Q: Which surface of the target does this binder cover?

A: The target is CST complex subunit TEN1 from Cunninghamellaceae. The binder, a 68-residue minibinder, lays its first and third helices against a helix near the target's C-terminus, and also reaches the preceding loop and a neighbouring strand. All structures and binding outcomes here are computed predictions, not laboratory measurements.

Q: The target sequence is MSSVPSGKPVLLQDLVANADLYDNTSIRVTGKLTLLENTAMVEYKHASLRLNTELVDVSAPTGAMIQCIGEVKYDVNVGQLVLTPRILKMVETMDMEIYEKAVKLLNQYQQST

The starting binder is MNEEEFEDLLSLFTIMLKALEKRLEKKGKVSKEQKKIIRILKKAIESGDPNRASYEAILDIFEEALNQ

Folding the sequences together gives this model.
């Protein structure tokens, strides 16, 4: 297959609250980038996710809104989920009210009930 | 939002429409109103009118369809 697998859109707060559900999956998350000395994180509404940036160049500054697509895995050494993005892009003008509503509705539609 | 960001949202709407269609097929009962709603959503998504008001209206329709 020549295409990159699409990531499932997930709100960061839902990902963190349901880590077992998302382990070893390809996801898409949106939030604010935080760059520390040797750690990158994406944050939104008090939820945060550690990033492994080995596959991407991070040109966005701390505080920029970004969208990440990649595989998330639980890392026993870090003690939490770590996302390894294969795509990292700035979404500086994204309307997060509309985006959050779209992702919430999409996830509800995709639930088996 | 810029053009790329609108296109990202449009792709979410396309996925959501497919999920709605699959969900209604699994329930086995699809009313004439539900079929009309799918037709309206399909046309709105295909037109791709890139403005906030249009996309908010699409989301409202999806939200109403979910609450059935």

Binder Glu63, in helix 3, forms a salt bridge with target Lys101 and packs against Leu105. Would p.Glu63Tyr be worth keeping?

A: No, predicted binding declines sharply. Tyrosine still touches Leu105, but target Lys101 loses its salt bridges to both this position and binder Asp60. A carboxylate probably suits that lysine better than a bulky, neutral ring.

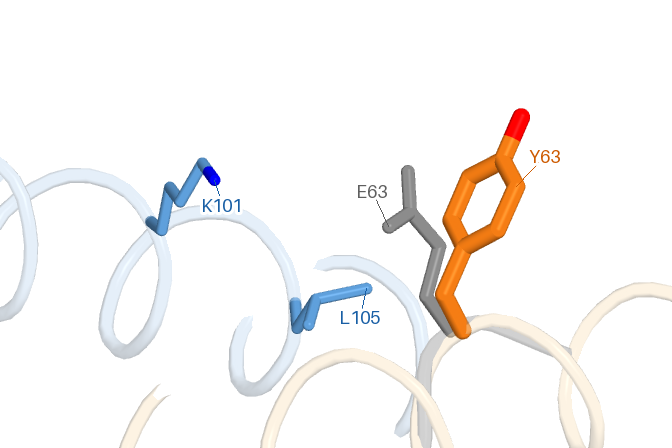
The p.Glu63Tyr replacement beside target Lys101 and Leu105, with the old side chain gray, the new one orange and target residues blue. Only one of the repeated predictions is pictured each time, with dashes for its possible hydrogen bonds; only those that persist from model to model count as bonds in the text.

Q: Binder Tyr55 and Glu56, in helix 3, make no steady target contact. Suppose I claim that p.Tyr55Met with p.Glu56Met binds better than the starting design. Do you agree?

A: I agree, it is predicted to bind better, and it becomes the best design so far. Both methionines pack against target Ile98, although binder Leu9 loses touch with Tyr99. Flexible nonpolar side chains plausibly bury Ile98 more fully, but neither replacement can be credited alone.

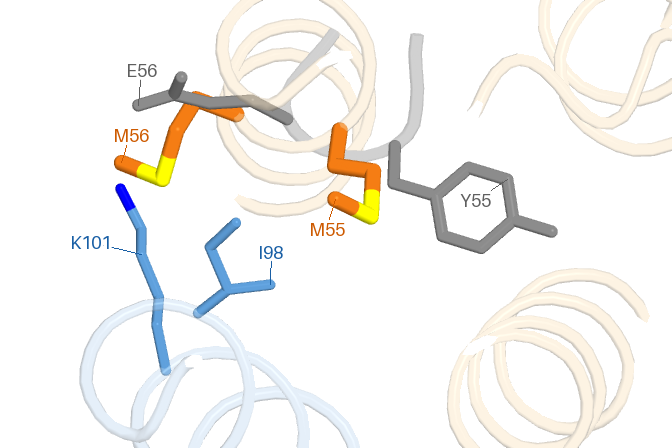
The p.Tyr55Met and p.Glu56Met replacements near target Ile98 and Lys101.

Q: With both methionines carried forward, binder Leu20 in helix 1 rests against target Tyr109. Does p.Leu20Ile leave binding intact?

A: No, it badly impairs predicted binding. Isoleucine still reaches Tyr109, but binder Met16 no longer does, and the backbone hydrogen bonds linking binder Phe62 and Leu66 to that tyrosine disappear. Branching close to the backbone may disturb how the ring sits between the helices.

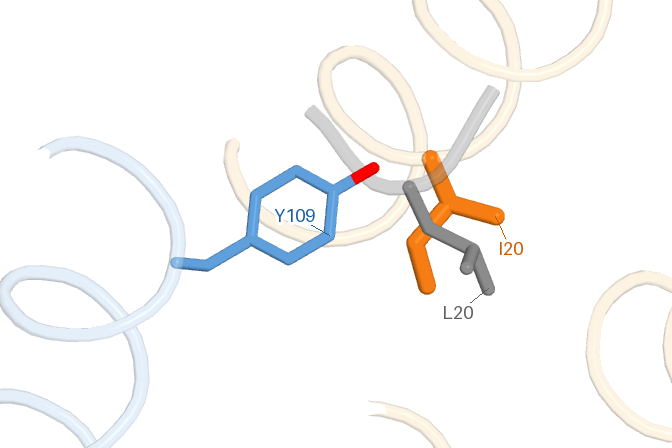
The p.Leu20Ile replacement beside target Tyr109.

Q: In helix 1, binder Asp8 forms a salt bridge with target Lys89, while Lys26 has no steady partner on the target. After p.Asp8Ser and p.Lys26Arg, does the binder attach better?

A: No, it is expected to attach less well. Ser8 only grazes target Arg28 and Gln67, and Arg26 finds no lasting contact. Giving up a salt bridge with little in return is a plausible cause, though the replacements are not separated.

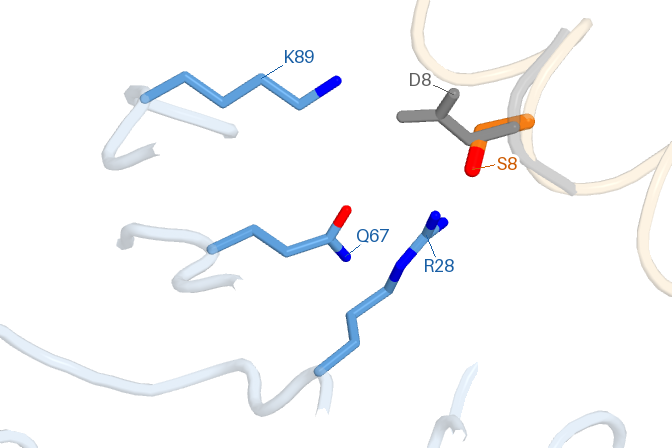
The p.Asp8Ser replacement with target Arg28, Gln67 and Lys89.

Q: Binder Met1, in the opening loop, lies against target Met94 and Asp95, and Ile15 in helix 1 meets target Leu106. Do p.Met1Asn and p.Ile15Gln together weaken or strengthen the grip?

A: They weaken it in the prediction. Asn1 just brushes target Met90, Gln15 stays against Leu106, and binder Met16 loses target Tyr109. Both replacements put polar amides where nonpolar side chains were packing, so either could be responsible.

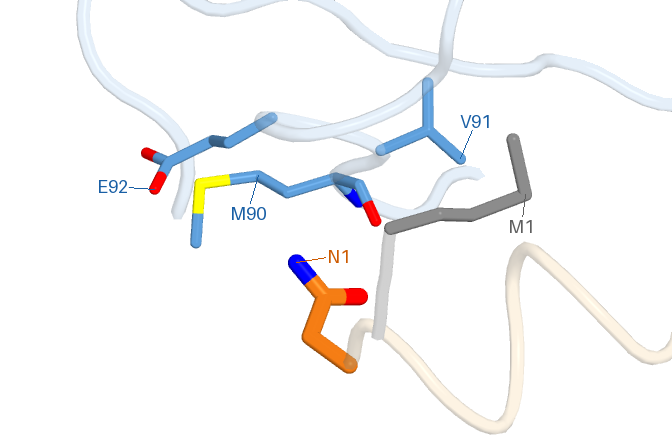
The p.Met1Asn replacement near target Met90, Val91 and Glu92, with the old binder laid onto the new pose.

Q: Binder Ala19 and Leu20 both touch target Tyr109. What does combining p.Ala19Val with p.Leu20Ile do to affinity?

A: It reduces predicted affinity. Val19 touches Tyr109, but Ile20 and binder Met16 no longer do, and binder Asp60 loses its salt bridge to target Lys101. Since p.Leu20Ile alone fares even worse, valine need not be at fault.

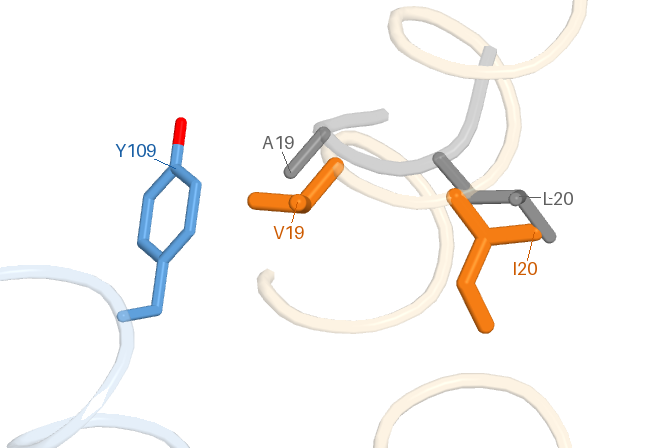
The p.Ala19Val and p.Leu20Ile replacements around target Tyr109, with the old binder laid onto the new pose.

Q: Binder Lys26 has no lasting contact with the target. Would p.Lys26Leu be worth adopting?

A: Not especially; predicted binding barely changes, and lysine stays. The leucine only skims target Thr113, probably too far toward the edge to bury much surface.

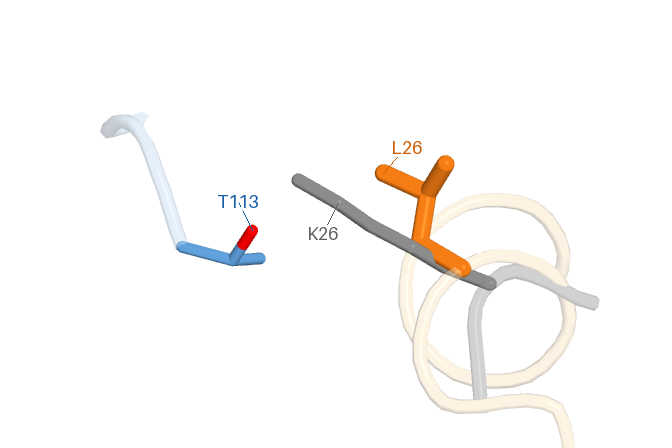
The p.Lys26Leu replacement near target Thr113.

Q: Binder Met1 packs against target Met94 and Asp95, while Phe13 in helix 1 makes slight contact with target Ala102. Would you agree that p.Met1Asp with p.Phe13His beats the best design so far?

A: I disagree; the computed result is far worse. The binder cannot be placed with confidence, so no new contacts can be described. Aspartate might be repelled by Asp95, or histidine might unsettle the binder's own packing, but both are conjectures.

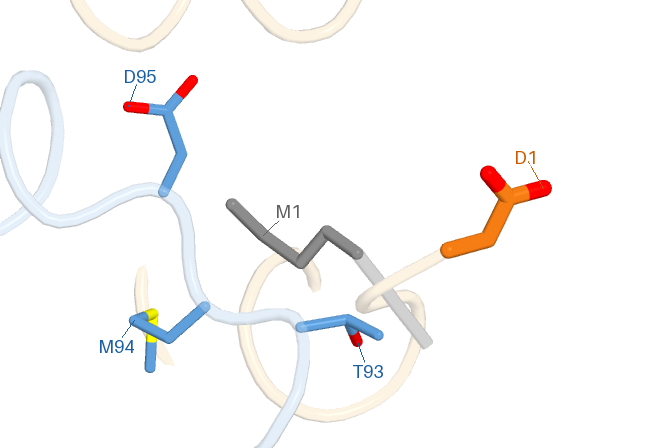
The p.Met1Asp replacement near target Thr93, Met94 and Asp95, with the variant laid onto the earlier design's pose.

Q: Binder Asp8 pairs with target Lys89. Does p.Asp8Gln leave binding intact?

A: Yes, and predicted binding improves, making this the best design so far. Glutamine gives up the salt bridge but hydrogen bonds to target Arg28 and Gln67, while binder Leu9 gains contacts with target Met94 and Tyr99. The longer side chain seems to reach partners that serine only grazes, and its amide can both donate and accept hydrogen bonds.

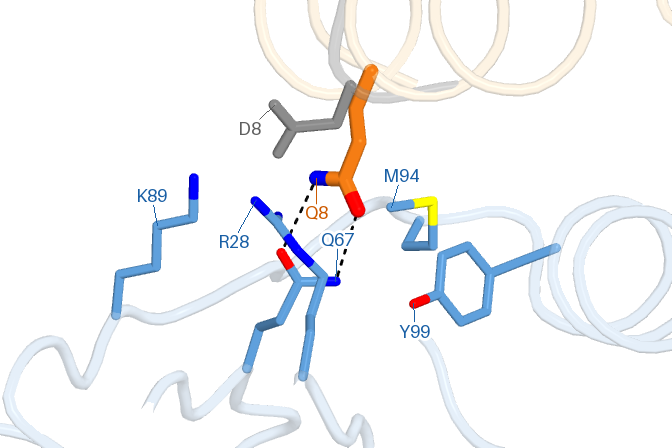
The p.Asp8Gln replacement with target Arg28, Gln67, Lys89, Met94 and Tyr99.

Q: Gln8 now joins the two methionines. Binder Leu59, in helix 3, sits against target Ile98, Lys101, Ala102 and Leu105. Does the binder attach better after p.Leu59Gln?

A: No, it is predicted to attach far less well, and no reliable binding arrangement emerges. Leucine occupies the middle of a largely nonpolar patch, where burying an amide without hydrogen-bond partners would probably be costly.

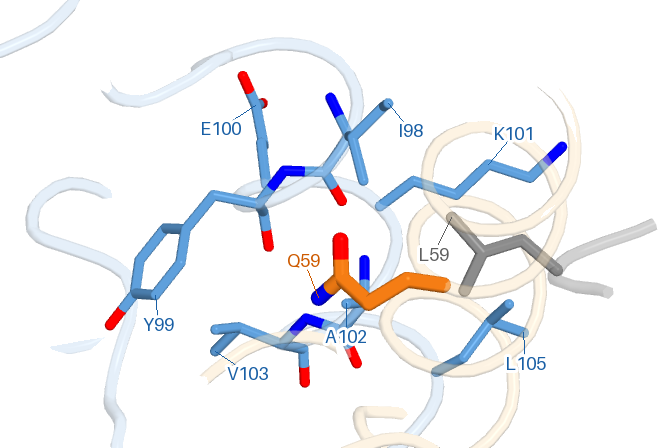
The p.Leu59Gln replacement facing target Ile98, Lys101, Ala102 and Leu105, with the variant laid onto the earlier design's pose.

Q: Binder Leu12, in helix 1, contacts target Tyr99, and Glu63 engages target Lys101 and Leu105. Do p.Leu12Lys and p.Glu63Asp weaken or strengthen the hold?

A: They greatly weaken the modelled hold. The binder takes a different pose, in which neither new residue keeps a steady target contact. Lysine brings charge to a nonpolar contact, and aspartate may be too short to do glutamate's job; their shares are unknown.

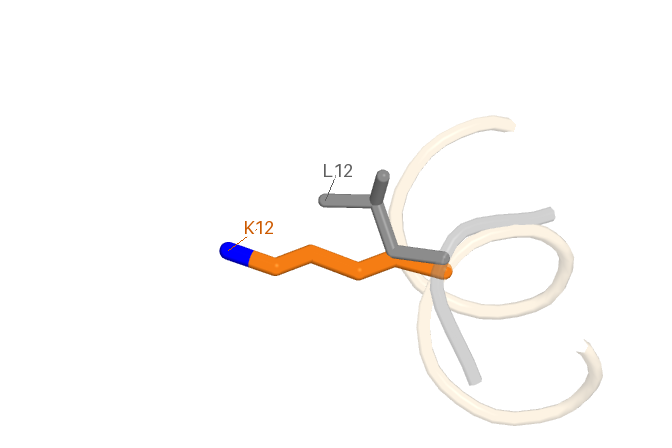
The p.Leu12Lys replacement, with the old binder laid onto the new pose and no target residue close enough to be drawn.

Q: Binder Glu5, in helix 1, packs against target Val91, Thr93 and Met94, and hydrogen bonds to Thr93 and the backbone from Glu92 to Met94. Binder Ile15 meets target Leu106. What do p.Glu5Asp and p.Ile15Val do to affinity?

A: They leave predicted affinity about the same and are not kept. Asp5 retains those contacts except the bond to Glu92, Val15 still meets Leu106, and binder Met1 and Asn2 add contacts with Thr93. Each replacement preserves its chemistry, which probably makes the shortening tolerable.

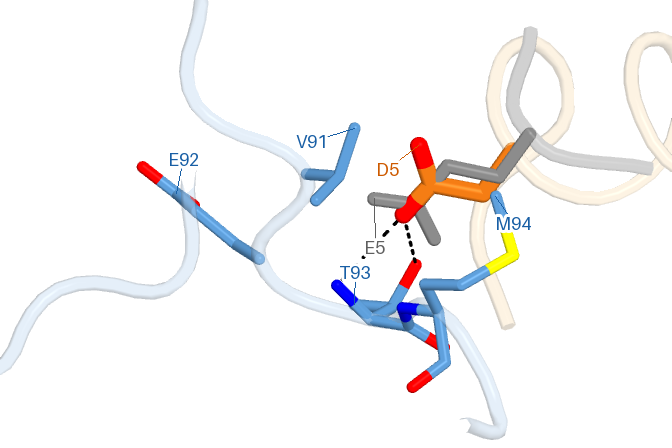
The p.Glu5Asp replacement against target Val91, Glu92, Thr93 and Met94.

Q: Binder Leu66, in helix 3, packs against target Gln108 and Tyr109, and its backbone hydrogen bonds to Tyr109. Would p.Leu66Gln be worth keeping?

A: No, predicted binding declines. Glutamine touches Tyr109 and hydrogen bonds to its backbone, but loses Gln108, and binder Met16 slips off Tyr109. A nonpolar neighbour appears to suit this tyrosine better.

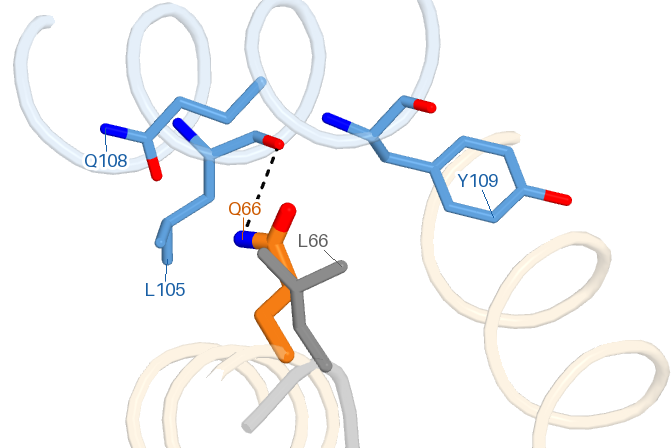
The p.Leu66Gln replacement beside target Leu105, Gln108 and Tyr109.

Q: Binder Glu5 hydrogen bonds along the target loop from Glu92 to Met94. If I claim p.Glu5Asn binds better than the best design so far, do you agree?

A: I disagree; it is predicted to bind worse. Asparagine keeps a hydrogen bond to Thr93 and packing against Met94, but none of the bonds to the backbone. Similarly sized aspartate retains most of those, suggesting that the loop's backbone NH groups favor a carboxylate.

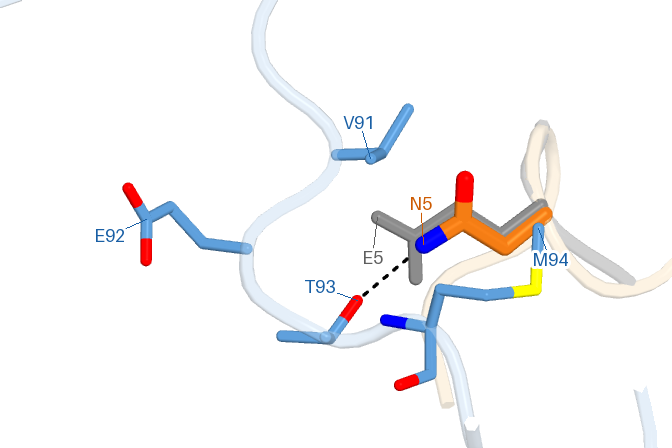
The p.Glu5Asn replacement against target Val91, Glu92, Thr93 and Met94.

Q: Binder Leu20 lies against target Tyr109. Does binding survive p.Leu20Met?

A: Yes, predicted binding is essentially untouched, and leucine stays. Methionine maintains the Tyr109 contact, while binder Arg23 gains a hydrogen bond to the backbone of target Gln108 and binder Arg52 loses target Ile98. Unlike isoleucine, neither leucine nor methionine branches next to the backbone, which may be why both fit.

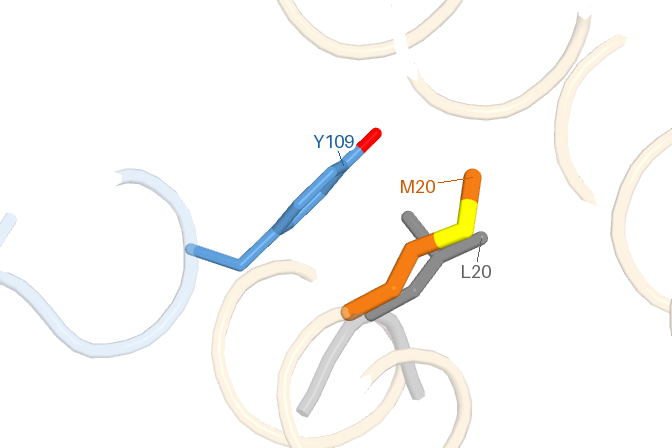
The p.Leu20Met replacement beside target Tyr109.

Q: Binder Glu5 both packs against and hydrogen bonds to the target loop around Thr93. Does the binder attach better after p.Glu5Leu?

A: No, it is expected to attach less well. Leucine packs against target Met94, Asp95 and Tyr99, but its side chain cannot hydrogen bond. Binder Gln8 also loses its bond to target Arg28. The new packing apparently fails to replace the carboxylate's anchoring.

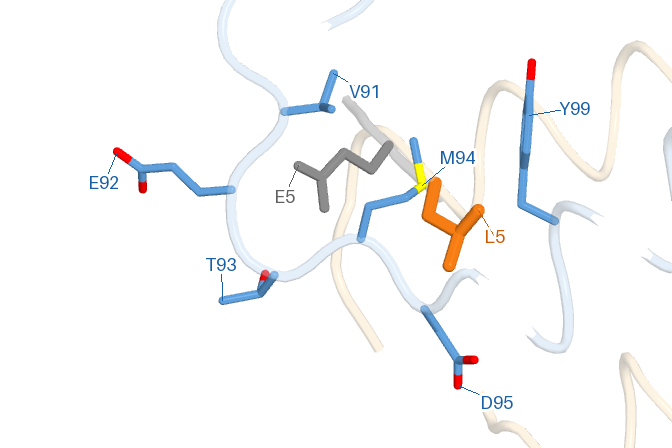
The p.Glu5Leu replacement near the target stretch from Val91 to Asp95, and Tyr99.

Q: Binder Asn2, in the opening loop, hydrogen bonds through its backbone to target Thr93, and Ala19 touches target Tyr109. Do p.Asn2Ala and p.Ala19Met weaken or strengthen the grip?

A: Neither; the predicted grip is essentially unchanged, and they are not carried forward. Ala2 keeps the backbone bond, which needs no particular side chain. Met19 reaches target Leu106, Tyr109 and Gln110, while binder Arg23 trades Tyr109 for a hydrogen bond to target Ser112. The added contacts bring no evident net gain.

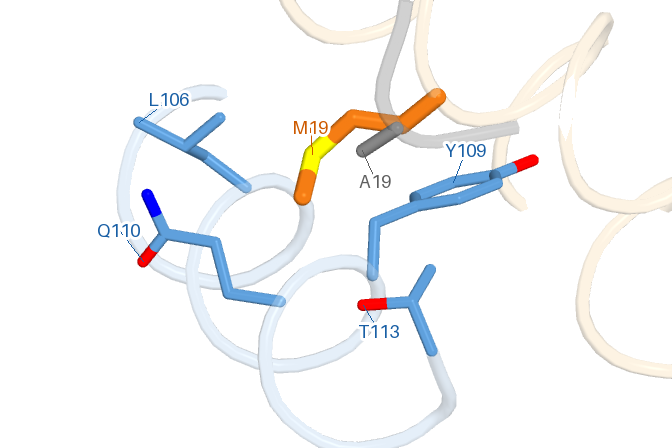
The p.Ala19Met replacement among target Leu106, Tyr109, Gln110 and Thr113.

Q: In helix 1, binder Leu9 packs against target Met94, Ile98 and Tyr99, and binder Met16 against target Ala102, Leu105, Leu106 and Tyr109. What do p.Leu9Trp and p.Met16Leu do to affinity?

A: They sharply reduce predicted affinity, and the binder shifts. Trp9 loses Met94, Leu16 loses Tyr109, and binder Glu4 gives up its salt bridge to target Lys89. Tryptophan may be too bulky, or leucine too short; the pairing leaves that open.

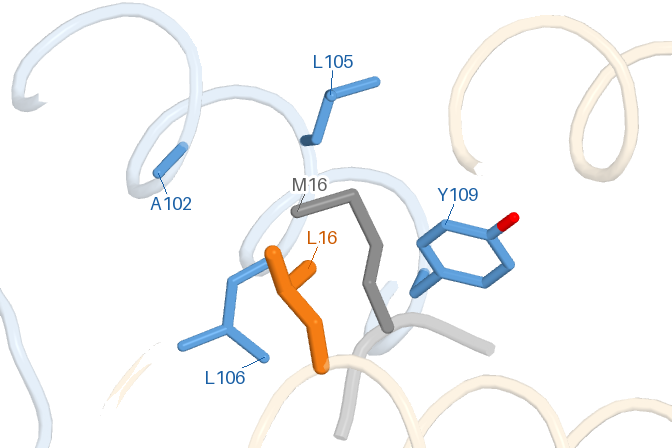
The p.Met16Leu replacement facing target Ala102, Leu105, Leu106 and Tyr109.

Q: Which design comes out best overall?

A: The one carrying p.Asp8Gln, p.Tyr55Met and p.Glu56Met. It is predicted to bind far better than the start, with a confidently modelled interface.

Its sequence is MNEEEFEQLLSLFTIMLKALEKRLEKKGKVSKEQKKIIRILKKAIESGDPNRASMMAILDIFEEALNQ

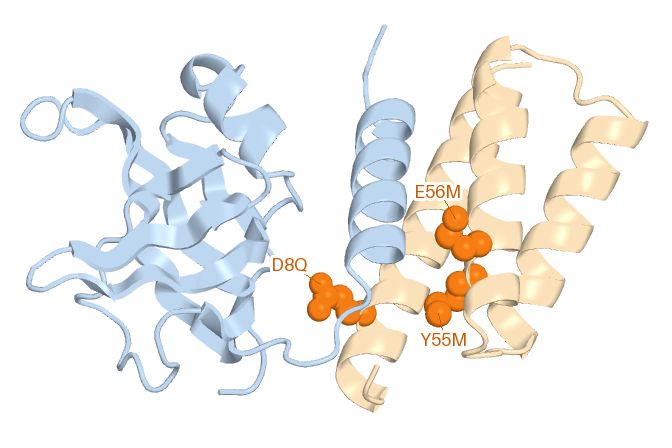
The final complex, with the target pale blue, the binder pale orange and the side chains that differ from the start as orange spheres.

Q: What does this target want from a binder?

A: The predictions favor nonpolar side chains along the target helix. Binder Leu59 lies at the centre, Met55 and Met56 cover target Ile98, and binder Leu9, Leu12 and Met16 line the other flank, though the evidence for those five comes from paired replacements. Around target Tyr109, they favor leucine or methionine at binder position 20 and leucine at 66.

At the edges, they favor well-placed polar groups: a carboxylate at binder position 5 for the target loop's backbone, glutamine at 8 for target Arg28 and Gln67, and glutamate at 63 for target Lys101.

They argue against glutamine at binder positions 59 or 66, isoleucine at 20, tyrosine at 63 and uncharged residues at 5. Extra nonpolar contact at 19 or 26 shows no predicted benefit in these variants.